Problems in Binder Design: An Oxidoreductase Surface and a Small Protein Partner

The target is an NAD(P)-dependent oxidoreductase from Neobacillus, and the sequence shown may be only one domain of it. Enzymes of this family use a nicotinamide cofactor to move electrons between molecules. The binder is a 94-residue minibinder with three strands and two helices.

Target sequence: MDKAIIIGVYNFVSFQLCQTLLNKGIEVKGIQIDSQTNLFLEEKRLEIGRNANFIEESLPHLNKADGGEKSGKQPLILSVYDLYMQRHEKIIEDKTVLNEIVHYLEQNKNSTNLVIIAPIQFLIDNRSFITPFLARTRDLEMNIQMIYLPTIFGPWQPPIFMFQQAIASSYHEANITPSDREWTEDALFAADAAETMYEIIETGNPGSYLLESGKKGYWEQCAAYFDKNIKASEQRISVPMDREITRVKAKFLTPISEAVTLQKEHMKLLNNTNF

Starting binder sequence: MEDKTKLEIFVLPMKYKGKYMLYVRLTKEDEDGPESYDMLHELKEDDDGVSIDFEEIFEEFISEAKKNLGLDDKESKKKIKEILKKLIEEVLKN

Modelled complex:
């Protein structure tokens, strides 16, 4: 792929994937959706704003003709994972947002793969908030890649995640508040997940993919490096076996101590007046 | 007892850009599902540590909750005020 469109580009997983694609020399059109969801927007803009391959657009500009409208092999990437984890489902339920995205897909259905990054929980509960969107895309007969993720951690992780709470707290006794949406059965470092997603997207092969660490108890192993007070859910949940889902192990796992250090150093960098 | 709208507030004191902040997440849950709004509020430092203008914080949170979550009824405003007062007092005892 030479170009990609990322909807909600400044969201956590979306931004990591954006950076990974830019580092590979891929052009990225990042679509900014509603500023209310991004406390660190200006910092993220500064980080990627000097990359000549990056273009930020607003959602209304998604469908404005750019003269060379036939961009072959241009995936459109939507992170439902980010919306779900942030409890921002209503953004994609908004008719204006939905209609702009679907209109783009209608105009480009022969040259565009739709990539949906989803929470692993969708394999268990069959959540319905994206069902209307998916139904409209099925009617277009598009190539669709569904990529299901466990808990993702790393630089820019939202404070609603237990790992980030442990780092961001100004107390020596962090008061960790679990989220009912946090998956504690597996985890992936954001850069490792983005590399694996890049490889799936590059194939262009439609289907459903579940990303895994491939390591037993990996969430707990990562949690131990953040804080002793971080506990997995007491209920163990397994993903149902489904022959239509391809399980993909990350080819490379950043050593946990290194991944945690990178996330801690990033938080320290955001506080640029350290002692 | 039969209150269908549930309001939850998460507060995390943190340091950001060398300043003490409150990270605040307001979550409204009703029959249409959950909706959250996140914000940072800068805390002021003085000789005795971190000082707080409670009315300033309260008015800001109420304004943002109204604008972004549609929380505009008297009971929601009262609940926000009580939760914020309790959480801020407990969090800022350092």
């Amino acid at each position: 792929m030479d170009k990609a469109i990322i909807i909600g580009v400044y969201n956590f997983v979306s931004f990591q994937l954006c950076q990974t694609l830019l580092n590979k020399g891929i052009e990225v059109k990042g679509i900014q959706i509603d500023s209310q969801t991004n406390l660190f927007l200006e910092e993220k803009r500064l980080e990627i704003g000097r990359n000549a391959n990056f273009i930020e657009e607003s959602l209304p500009h998604l469908n404005k003709a750019d003269g060379g409208e036939k961009s072959g092999k241009q995936p459109l990437i939507l992170s439902v994972y980010d919306l779900y984890m942030q409890r921002h489902e209503k953004i994609i339920e908004d008719k204006t947002v939905l209609n702009e995205i679907v209109h783009y897909l209608e105009q480009n259905k022969n040259s565009t793969n739709l990539v949906i990054i989803a929470p692993i929980q969708f394999l268990i509960d069959n959540r319905s908030f994206i069902t209307p969107f998916l139904a409209r895309t099925r009617d277009l007969e598009m190539n669709i890649q569904m990529i299901y993720l466990p808990t993702i951690f790393g630089p820019w992780q939202p404070p609603i995640f237990m790992f980030q709470q442990a780092i961001a707290s100004s107390y020596h006794e962090a008061n960790i508040t679990p989220s009912d949406r946090e998956w504690t059965e597996d985890a992936l470092f954001a850069a490792d997940a983005a590399e694996t997603m890049y490889e799936i997207i590059e194939t262009g092969n439609p289907g459903s993919y579940l990303l895994e660490s491939g390591k037993k108890g990996y969430w707990e192993q990562c949690a131990a490096y953040f804080d002793k007070n971080i506990k997995a859910s007491e209920q163990r949940i397994s993903v149902p076996m489904d022959r239509e889902i391809t399980r993909v192990k990350a080819k490379f796992l950043t050593p946990i101590s290194e991944a945690v250090t990178l996330q801690k150093e990033h938080m320290k960098l955001l506080n640029n007046t350290n002692f | 007892m039969e209150d269908k709208t549930k309001l939850e507030i998460f507060v995390l004191p943190m340091k950001y850009k060398g300043k003490y902040m409150l990270y605040v997440r307001l979550t409204k849950e009703d029959e249409d599902g959950p909706e959250s709004y996140d914000m940072l509020h800068e805390l002021k430092e003085d000789d005795d540590g971190v000082s707080i203008d409670f009315e300033e914080i309260f008015e800001e949170f109420i304004s943002e909750a109204k604008k972004n979550l549609g929380l505009d009824d008297k009971e929601s405003k009262k609940k926000i005020k009580e939760i914020l007062k309790k959480l801020i007092e407990e969090v800022l005892k350092n």

The site on the target is built from helices and loops, and its chemistry is mixed. Greasy or aromatic surface comes from Leu39, Phe40, Pro159, Ile160, Tyr171 and Leu270. Negative charge sits at Glu42 and Glu43, and positive charge at Arg87 and Lys90. The starting binder meets this surface mostly with its three strands. Phe10, Leu12 and Tyr23 offer nonpolar or aromatic side chains, Lys17 faces the target's glutamates, and Glu35 faces its Lys90.

Every structure and every outcome below is computed; nothing here has been checked at the bench. Each design alters the working design, meaning the best one so far, and replaces it only if it is predicted to be better.

Problem 1. Two substitutions are made together in the starting binder: Tyr23 to Glu and Pro34 to Gln. Tyr23, on strand 2, rests against the target's Leu39 and Pro159. Pro34, on strand 3, lies against the target's Arg87. Is this pair a neutral change as far as binding goes?

Solution. No, it is predicted to be detrimental, and by a large margin. The model no longer places the binder with any confidence, so there are no new contacts to read. A likely contributor is the charged Glu23, which suits a nonpolar pocket edge poorly, but the two substitutions are not separated here. The starting binder remains the working design.

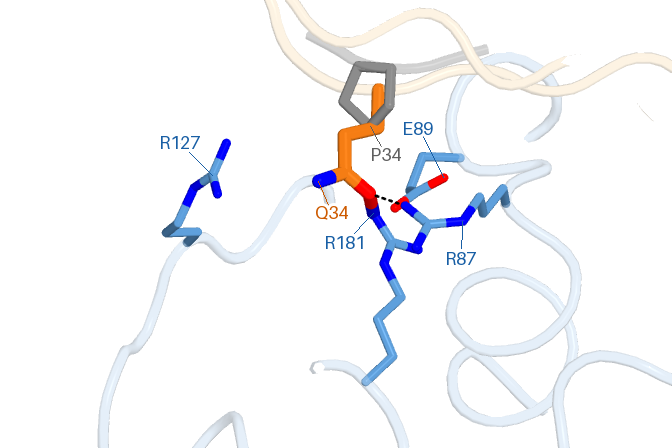
Close-up of Pro34 to Gln, with the old side chain gray, the new one orange, and the target's Arg87, Glu89, Arg127 and Arg181 in blue. Throughout, dashed lines are the polar contacts of just the one model drawn; the text goes by what most predictions agree on, which may be fewer bonds.

Problem 2. Ile57, on helix 1, has no steady contact with the target. The substitution is Ile57 to Ala, which trims a bulky nonpolar side chain to a small one. Is this variant worth pursuing for binding?

Solution. Yes, it is predicted to bind better, and it becomes the working design. Ala57 does not touch the target steadily either, so the contacts do not explain the gain.

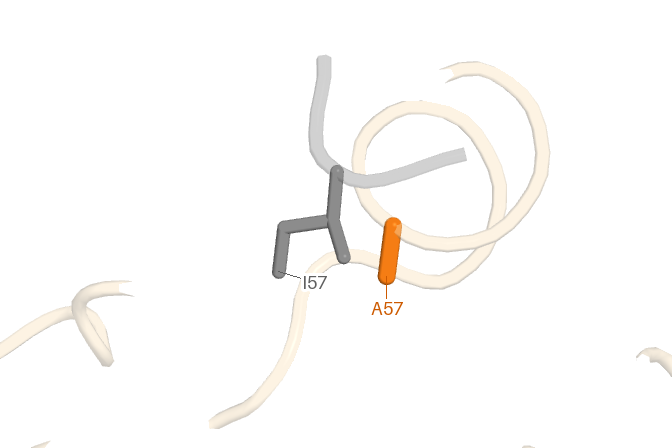
Close-up of Ile57 to Ala, where no target residue is close enough to be drawn.

Problem 3. Arg25 sits on strand 2. Its side chain hydrogen-bonds to the backbone of the target's Met85 and packs against Gln86 and Ile160, although its positive charge lies close to that of the target's Arg87. Would Arg25 to Asp hurt how this binder sticks to the target?

Solution. Yes, it is predicted to hurt. Asp25 makes only marginal contact with the target's Ile160, and the hydrogen bond is gone. Aspartate is much shorter than arginine, so lost reach is the likely reason; removing the clash of like charges does not make up for it. The working design keeps Arg25.

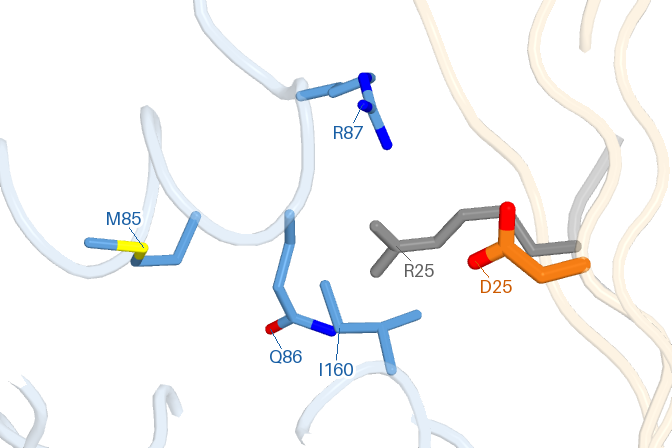
Close-up of Arg25 to Asp, with the target's Met85, Gln86, Arg87 and Ile160.

Problem 4. Phe10, on strand 1, packs against the target's Pro159, Ile160, Gln165 and Thr177. Phe10 to Tyr keeps the aromatic ring and adds a hydroxyl group. Does it undermine what the working design already does well against the target?

Solution. No, it is predicted to keep pace, with no clear gain or loss. Tyr10 hydrogen-bonds to the target's Gln165 and still packs on Gln165 and Thr177, but its contacts with Pro159 and Ile160 are lost. The new polar contact may roughly offset the lost packing. Without an improvement, Phe10 stays.

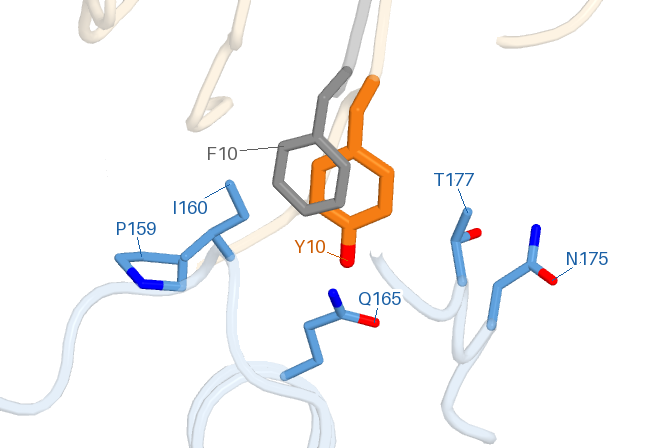
Close-up of Phe10 to Tyr, with the target's Pro159, Ile160, Gln165, Asn175 and Thr177.

Problem 5. Glu35, on strand 3, both packs against the target's Lys90 and forms a salt bridge with it. Is Glu35 to Ala a neutral change as far as binding goes?

Solution. No, it is predicted to be detrimental. Ala35 still packs on Lys90, but the salt bridge is gone. The likely cost is the loss of any polar group beside a charged lysine. Glu35 is retained in the working design.

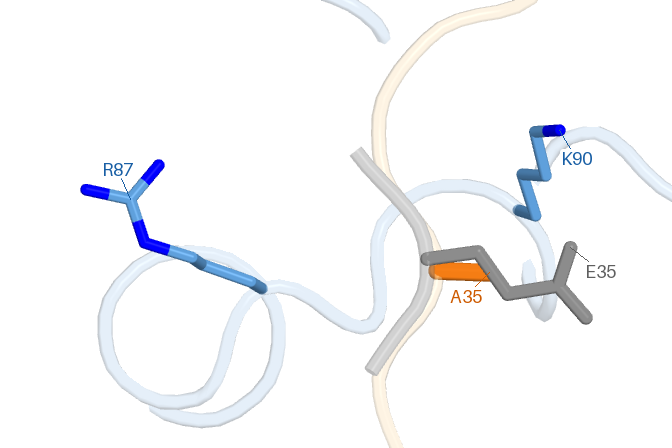
Close-up of Glu35 to Ala, with the target's Arg87 and Lys90.

Problem 6. This design combines Lys17 to Arg with Pro34 to Thr. Lys17, in the loop after strand 1, forms salt bridges with the target's Glu42 and Glu43, and its backbone hydrogen-bonds with that of Leu270 and Asn271. Pro34 packs on the target's Arg87 and Glu89. Is the variant worth pursuing for binding?

Solution. Yes, the model expects it to bind better, and both substitutions are carried forward. Arg17 keeps the salt bridge with Glu43 and the backbone bond with Leu270, and now packs on the target's Phe275. Thr34 keeps its packing and adds backbone hydrogen bonds with Glu89 and Lys90. Threonine, unlike proline, leaves its backbone free for such bonds, which may help, though the credit cannot be divided between the two.

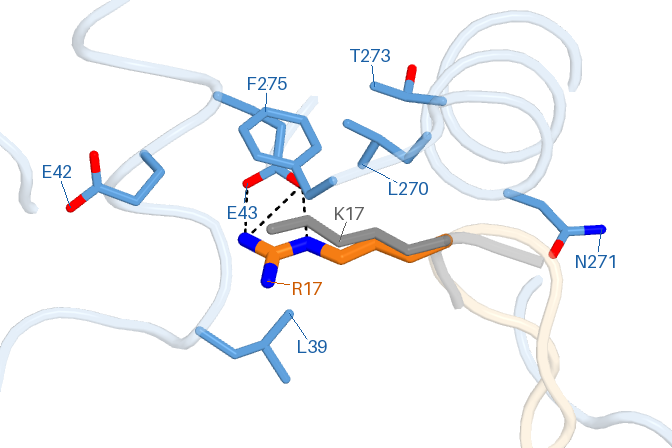
Close-up of Lys17 to Arg, with the target's Leu39, Glu42, Glu43, Leu270, Asn271, Thr273 and Phe275.

Problem 7. Lys15, on strand 1, packs against the target's Asn271. Val50, in the loop before helix 1, just grazes the target's Tyr171. Would Lys15 to Pro together with Val50 to Leu hurt how this binder sticks to the target?

Solution. Yes, it is predicted to hurt badly. The model loses confidence in how the binder sits, so neither new side chain can be assigned a contact. This result alone does not show which substitution is responsible. Neither is kept.

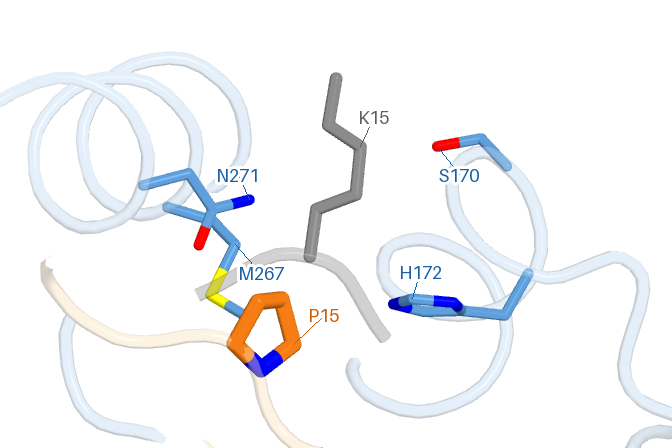
Close-up of Lys15 to Pro, with the target's Ser170, His172, Met267 and Asn271.

Problem 8. Now Lys15 to Pro is made alone, at the same strand 1 position beside the target's Asn271. Does it undermine what the working design already does well against the target?

Solution. Yes, it is predicted to undermine it, again by a large margin. Pro15 does touch the target's Tyr171, Met267 and Asn271, but Tyr16 loses its packing on Leu270 and Arg25 loses Ile160. Proline is rigid and limits backbone hydrogen bonding, so it probably suits this strand poorly. The proline is enough by itself to spoil the prediction. Lys15 stays.

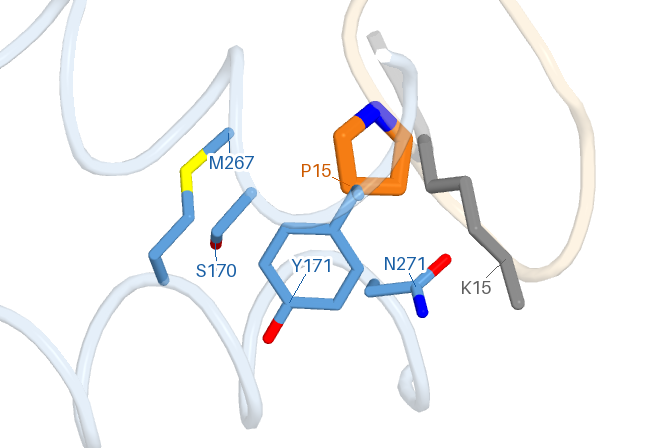
Close-up of Lys15 to Pro made alone, with the target's Ser170, Tyr171, Met267 and Asn271.

Problem 9. Four substitutions come together: Arg25 to Gln, Thr27 to Val, Glu35 to Asp and Val50 to Leu. Arg25 hydrogen-bonds through its side chain to the backbone of the target's Gln86 and packs on Gln86 and Ile160. Thr27, also on strand 2, packs on Arg87. Glu35 packs on and pairs with Lys90, and Val50 hardly meets Tyr171. Is the set a neutral change as far as binding goes?

Solution. No, it is predicted to be beneficial, and all four enter the working design. Gln25 keeps the hydrogen bond to the Gln86 backbone but loses the packing. Val27 still packs on Arg87. Asp35 packs on Lys90 without the salt bridge, and Leu50 now packs on Tyr171. The larger nonpolar side chain at position 50 may help beside that aromatic ring, but no single substitution can be credited.

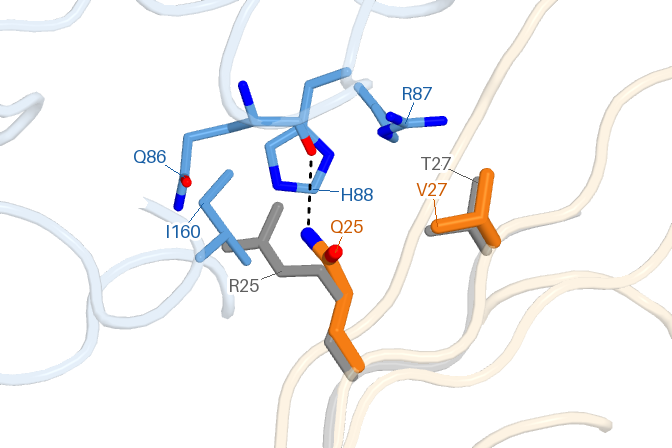
Close-up of Arg25 to Gln and Thr27 to Val, with the target's Gln86, Arg87, His88 and Ile160.

Problem 10. Asp38, on strand 3, lies at the margin of the interface, only brushing the target's Thr37 and Gln86. Is the Asp38 to Gln variant worth pursuing for binding?

Solution. Not for binding; it is predicted to be about unchanged. The side chain of Gln38 gains a hydrogen bond to the backbone of the target's Thr37, helped perhaps by its greater length, yet this brings no clear benefit. Asp38 stays in the working design.

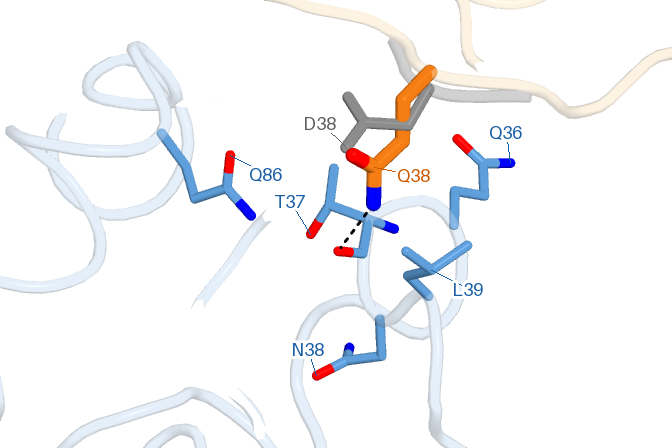
Close-up of Asp38 to Gln, with the target's Gln36, Thr37, Asn38, Leu39 and Gln86.

Problem 11. Tyr37, on strand 3, packs on the target's Gln36. Would Tyr37 to Leu hurt how this binder sticks to the target?

Solution. No, the model expects no real effect. Leu37 makes only slight contact with the target's Thr37. Elsewhere, the binder's Asp30 loses its salt bridge with Lys90, and Ser36 loses a side-chain hydrogen bond to the backbone of Arg87. The even result suggests that the tyrosine's packing on Gln36 contributes little. The working design is unchanged.

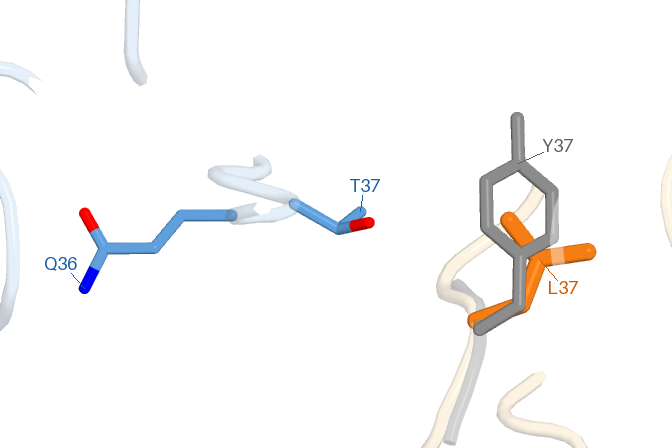
Close-up of Tyr37 to Leu, with the target's Gln36 and Thr37.

Problem 12. Ile62, on helix 1, makes no steady contact with the target. Does Ile62 to Tyr undermine what the working design already does well?

Solution. No, it is predicted to keep pace. Tyr62 finds no steady target contact either, which fits the flat result. A backbone hydrogen bond appears between the binder's Lys15 and the target's Ala168, with no evident advantage. Ile62 is kept.

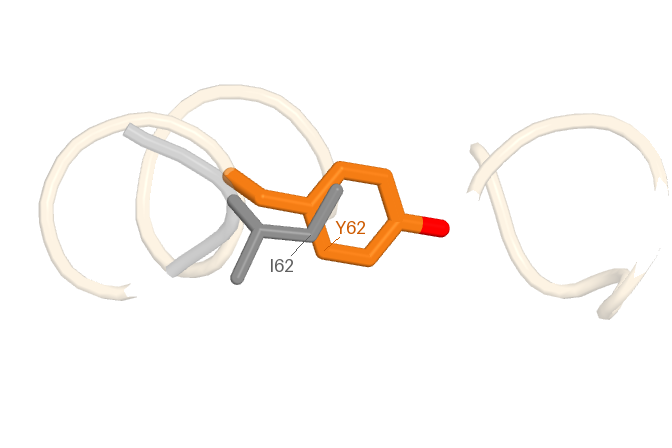
Close-up of Ile62 to Tyr, where no target residue is close enough to be drawn.

Problem 13. This design joins Tyr20 to His, Asp30 to Asn, Leu50 to Ala and Leu92 to Tyr. Tyr20, on strand 2, packs on the target's Ser170. Asp30, on the same strand, forms a salt bridge with Lys90. Leu50 packs on Tyr171, and the backbone of Leu92, on helix 2, hydrogen-bonds to Tyr171. Is the set a neutral change as far as binding goes?

Solution. No, it is predicted to be strongly detrimental. The binder shifts on the target, and none of the four new residues holds a steady contact. On strand 1, Pro13 loses its backbone hydrogen bonds with Ser170. Losing a charge pair and nonpolar packing together may explain the drop, but the four cannot be told apart. None is adopted.

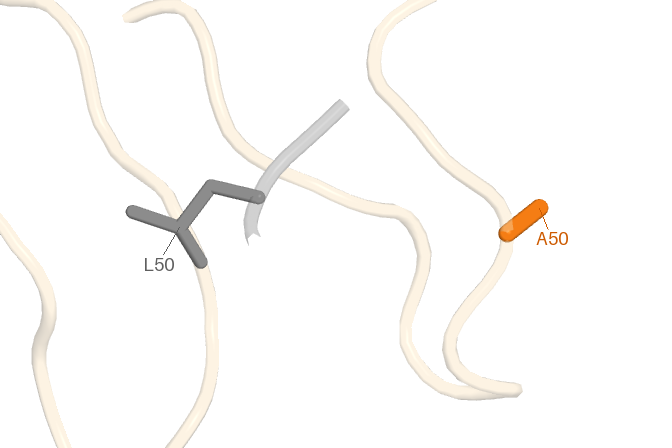
Close-up of Leu50 to Ala, with the old binder laid onto the new pose and no target residue close enough to be drawn.

Problem 14. Two substitutions are paired: Lys15 to Arg and Asp35 to Asn. Lys15 packs on the target's Asn271, and its backbone hydrogen-bonds to Ser170. Asp35 packs on Lys90. Is this variant worth pursuing for binding?

Solution. Not for binding; the prediction is about level. Arg15 packs on Tyr171 and Asn271, and Asn35 still packs on Lys90. Pro13 loses its backbone bonds with Ser170 and touches His172 instead. Arginine preserves lysine's positive charge and asparagine stays polar, which may be why little changes overall. The working design stands.

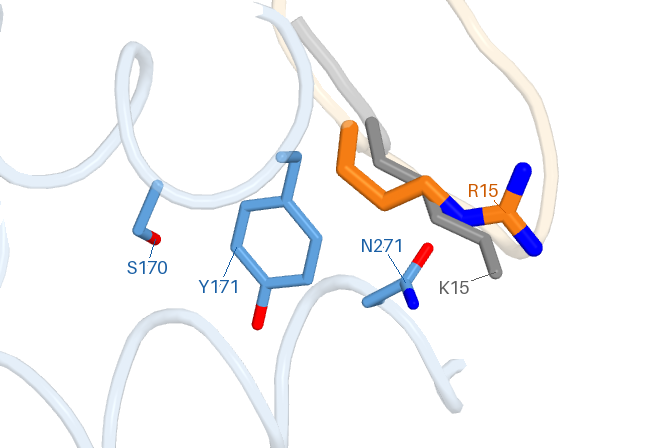
Close-up of Lys15 to Arg, with the target's Ser170, Tyr171 and Asn271.

Problem 15. Four substitutions are combined: Met14 to Asn, Gly33 to Gln, Thr34 to Tyr and Tyr37 to His. Met14, on strand 1, packs on the target's Ala168, and its backbone hydrogen-bonds to Ser170. Gly33 barely reaches Lys90 and Glu93. Thr34 packs on Arg87 and Glu89 and makes backbone bonds with Glu89 and Lys90, while Tyr37 packs on Gln36. Would the set hurt how this binder sticks to the target?

Solution. Yes, it is predicted to hurt severely. The model cannot settle on a reliable placement, so the new contacts are unknown. Polar Asn14 in place of a nonpolar side chain and bulky residues at 33 and 34 are all possible causes, and the design does not separate them. All four are dropped.

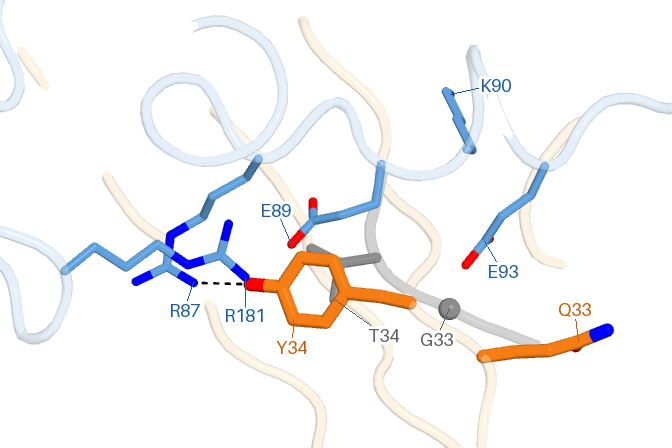
Close-up of Thr34 to Tyr and Gly33 to Gln, with the target's Arg87, Glu89, Lys90, Glu93 and Arg181.

Problem 16. Val24, on strand 2, has no steady contact with the target. Does Val24 to Ile undermine what the working design already does well?

Solution. No, it is predicted to keep pace. Ile24 also stays clear of the target, and the two side chains are alike in shape and polarity, so a flat result is unsurprising. Val24 remains.

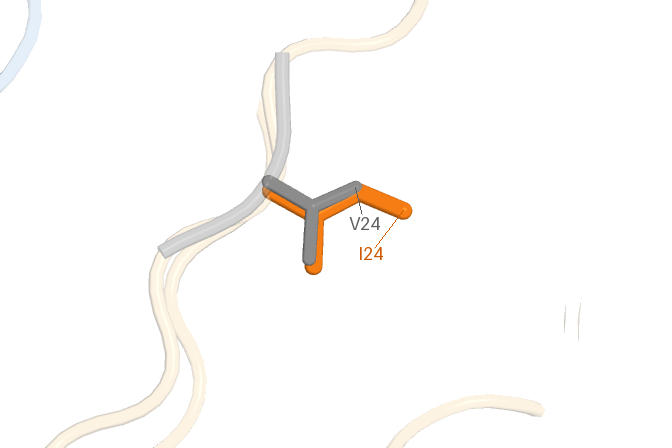
Close-up of Val24 to Ile, where no target residue is close enough to be drawn.

Problem 17. Lys15, packed on the target's Asn271 and bonded through its backbone to Ser170, is replaced by a residue of opposite charge: Lys15 to Glu. Is this a neutral change as far as binding goes?

Solution. Yes, it is predicted to be neutral. Glu15 hydrogen-bonds to Asn271, while Pro13 loses its backbone bonds with Ser170. Asn271 is polar but uncharged, so it can plausibly accommodate either charge. Lys15 stays.

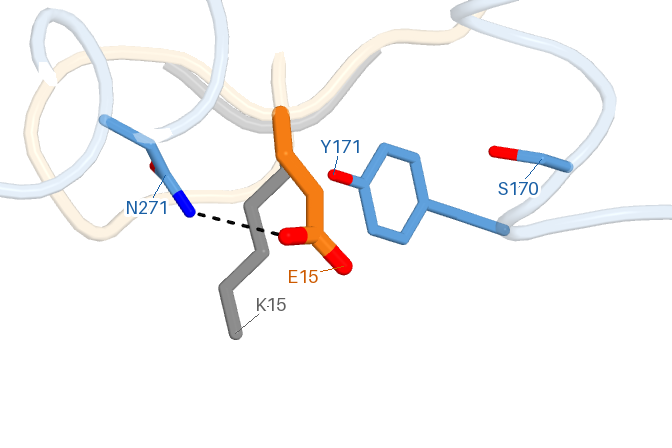
Close-up of Lys15 to Glu, with the target's Ser170, Tyr171 and Asn271.

The best design overall is therefore the one reached in Problem 9. It differs from the starting binder by Lys17 to Arg, Arg25 to Gln, Thr27 to Val, Pro34 to Thr, Glu35 to Asp, Val50 to Leu and Ile57 to Ala, and it is predicted to be far better than that start.

Final binder sequence: MEDKTKLEIFVLPMKYRGKYMLYVQLVKEDEDGTDSYDMLHELKEDDDGLSIDFEEAFEEFISEAKKNLGLDDKESKKKIKEILKKLIEEVLKN

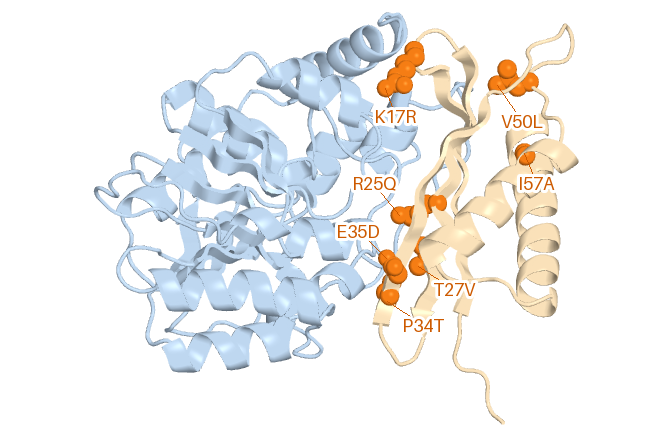
The whole final complex, with the target pale blue, the binder pale orange, and the side chains that differ from the start shown as orange spheres.

What does this target want from a binder? The predictions favor a nonpolar and aromatic core on the strands. Phe10 covers the target's Pro159 and Ile160, and tyrosine does about as well there. Leu12 and Met14 lie alongside, and Tyr23 fills the space by Leu39 and Pro159, where a glutamate appeared in a failed pair.

Around that core, charge and polarity should match the target. Position 17 suits a positive side chain facing Glu43. Position 25 wants one long enough to reach the Gln86 backbone: arginine and glutamine both do, while aspartate falls short. Position 35, beside Lys90, favors a polar side chain over alanine. Position 50 appears to suit a nonpolar group against Tyr171, though it was never tested alone.

Some positions are forgiving. Position 15 accepts lysine or glutamate, and arginine in a pair, but proline should be avoided. Position 34 takes threonine in the best design, while glutamine and tyrosine appeared there only in failed combinations. Positions 24, 37, 38 and 62 each tolerate the single substitution tried. Alanine at position 57 is favored for reasons the contacts do not reveal, a reminder that a residue can matter to a prediction without touching the target.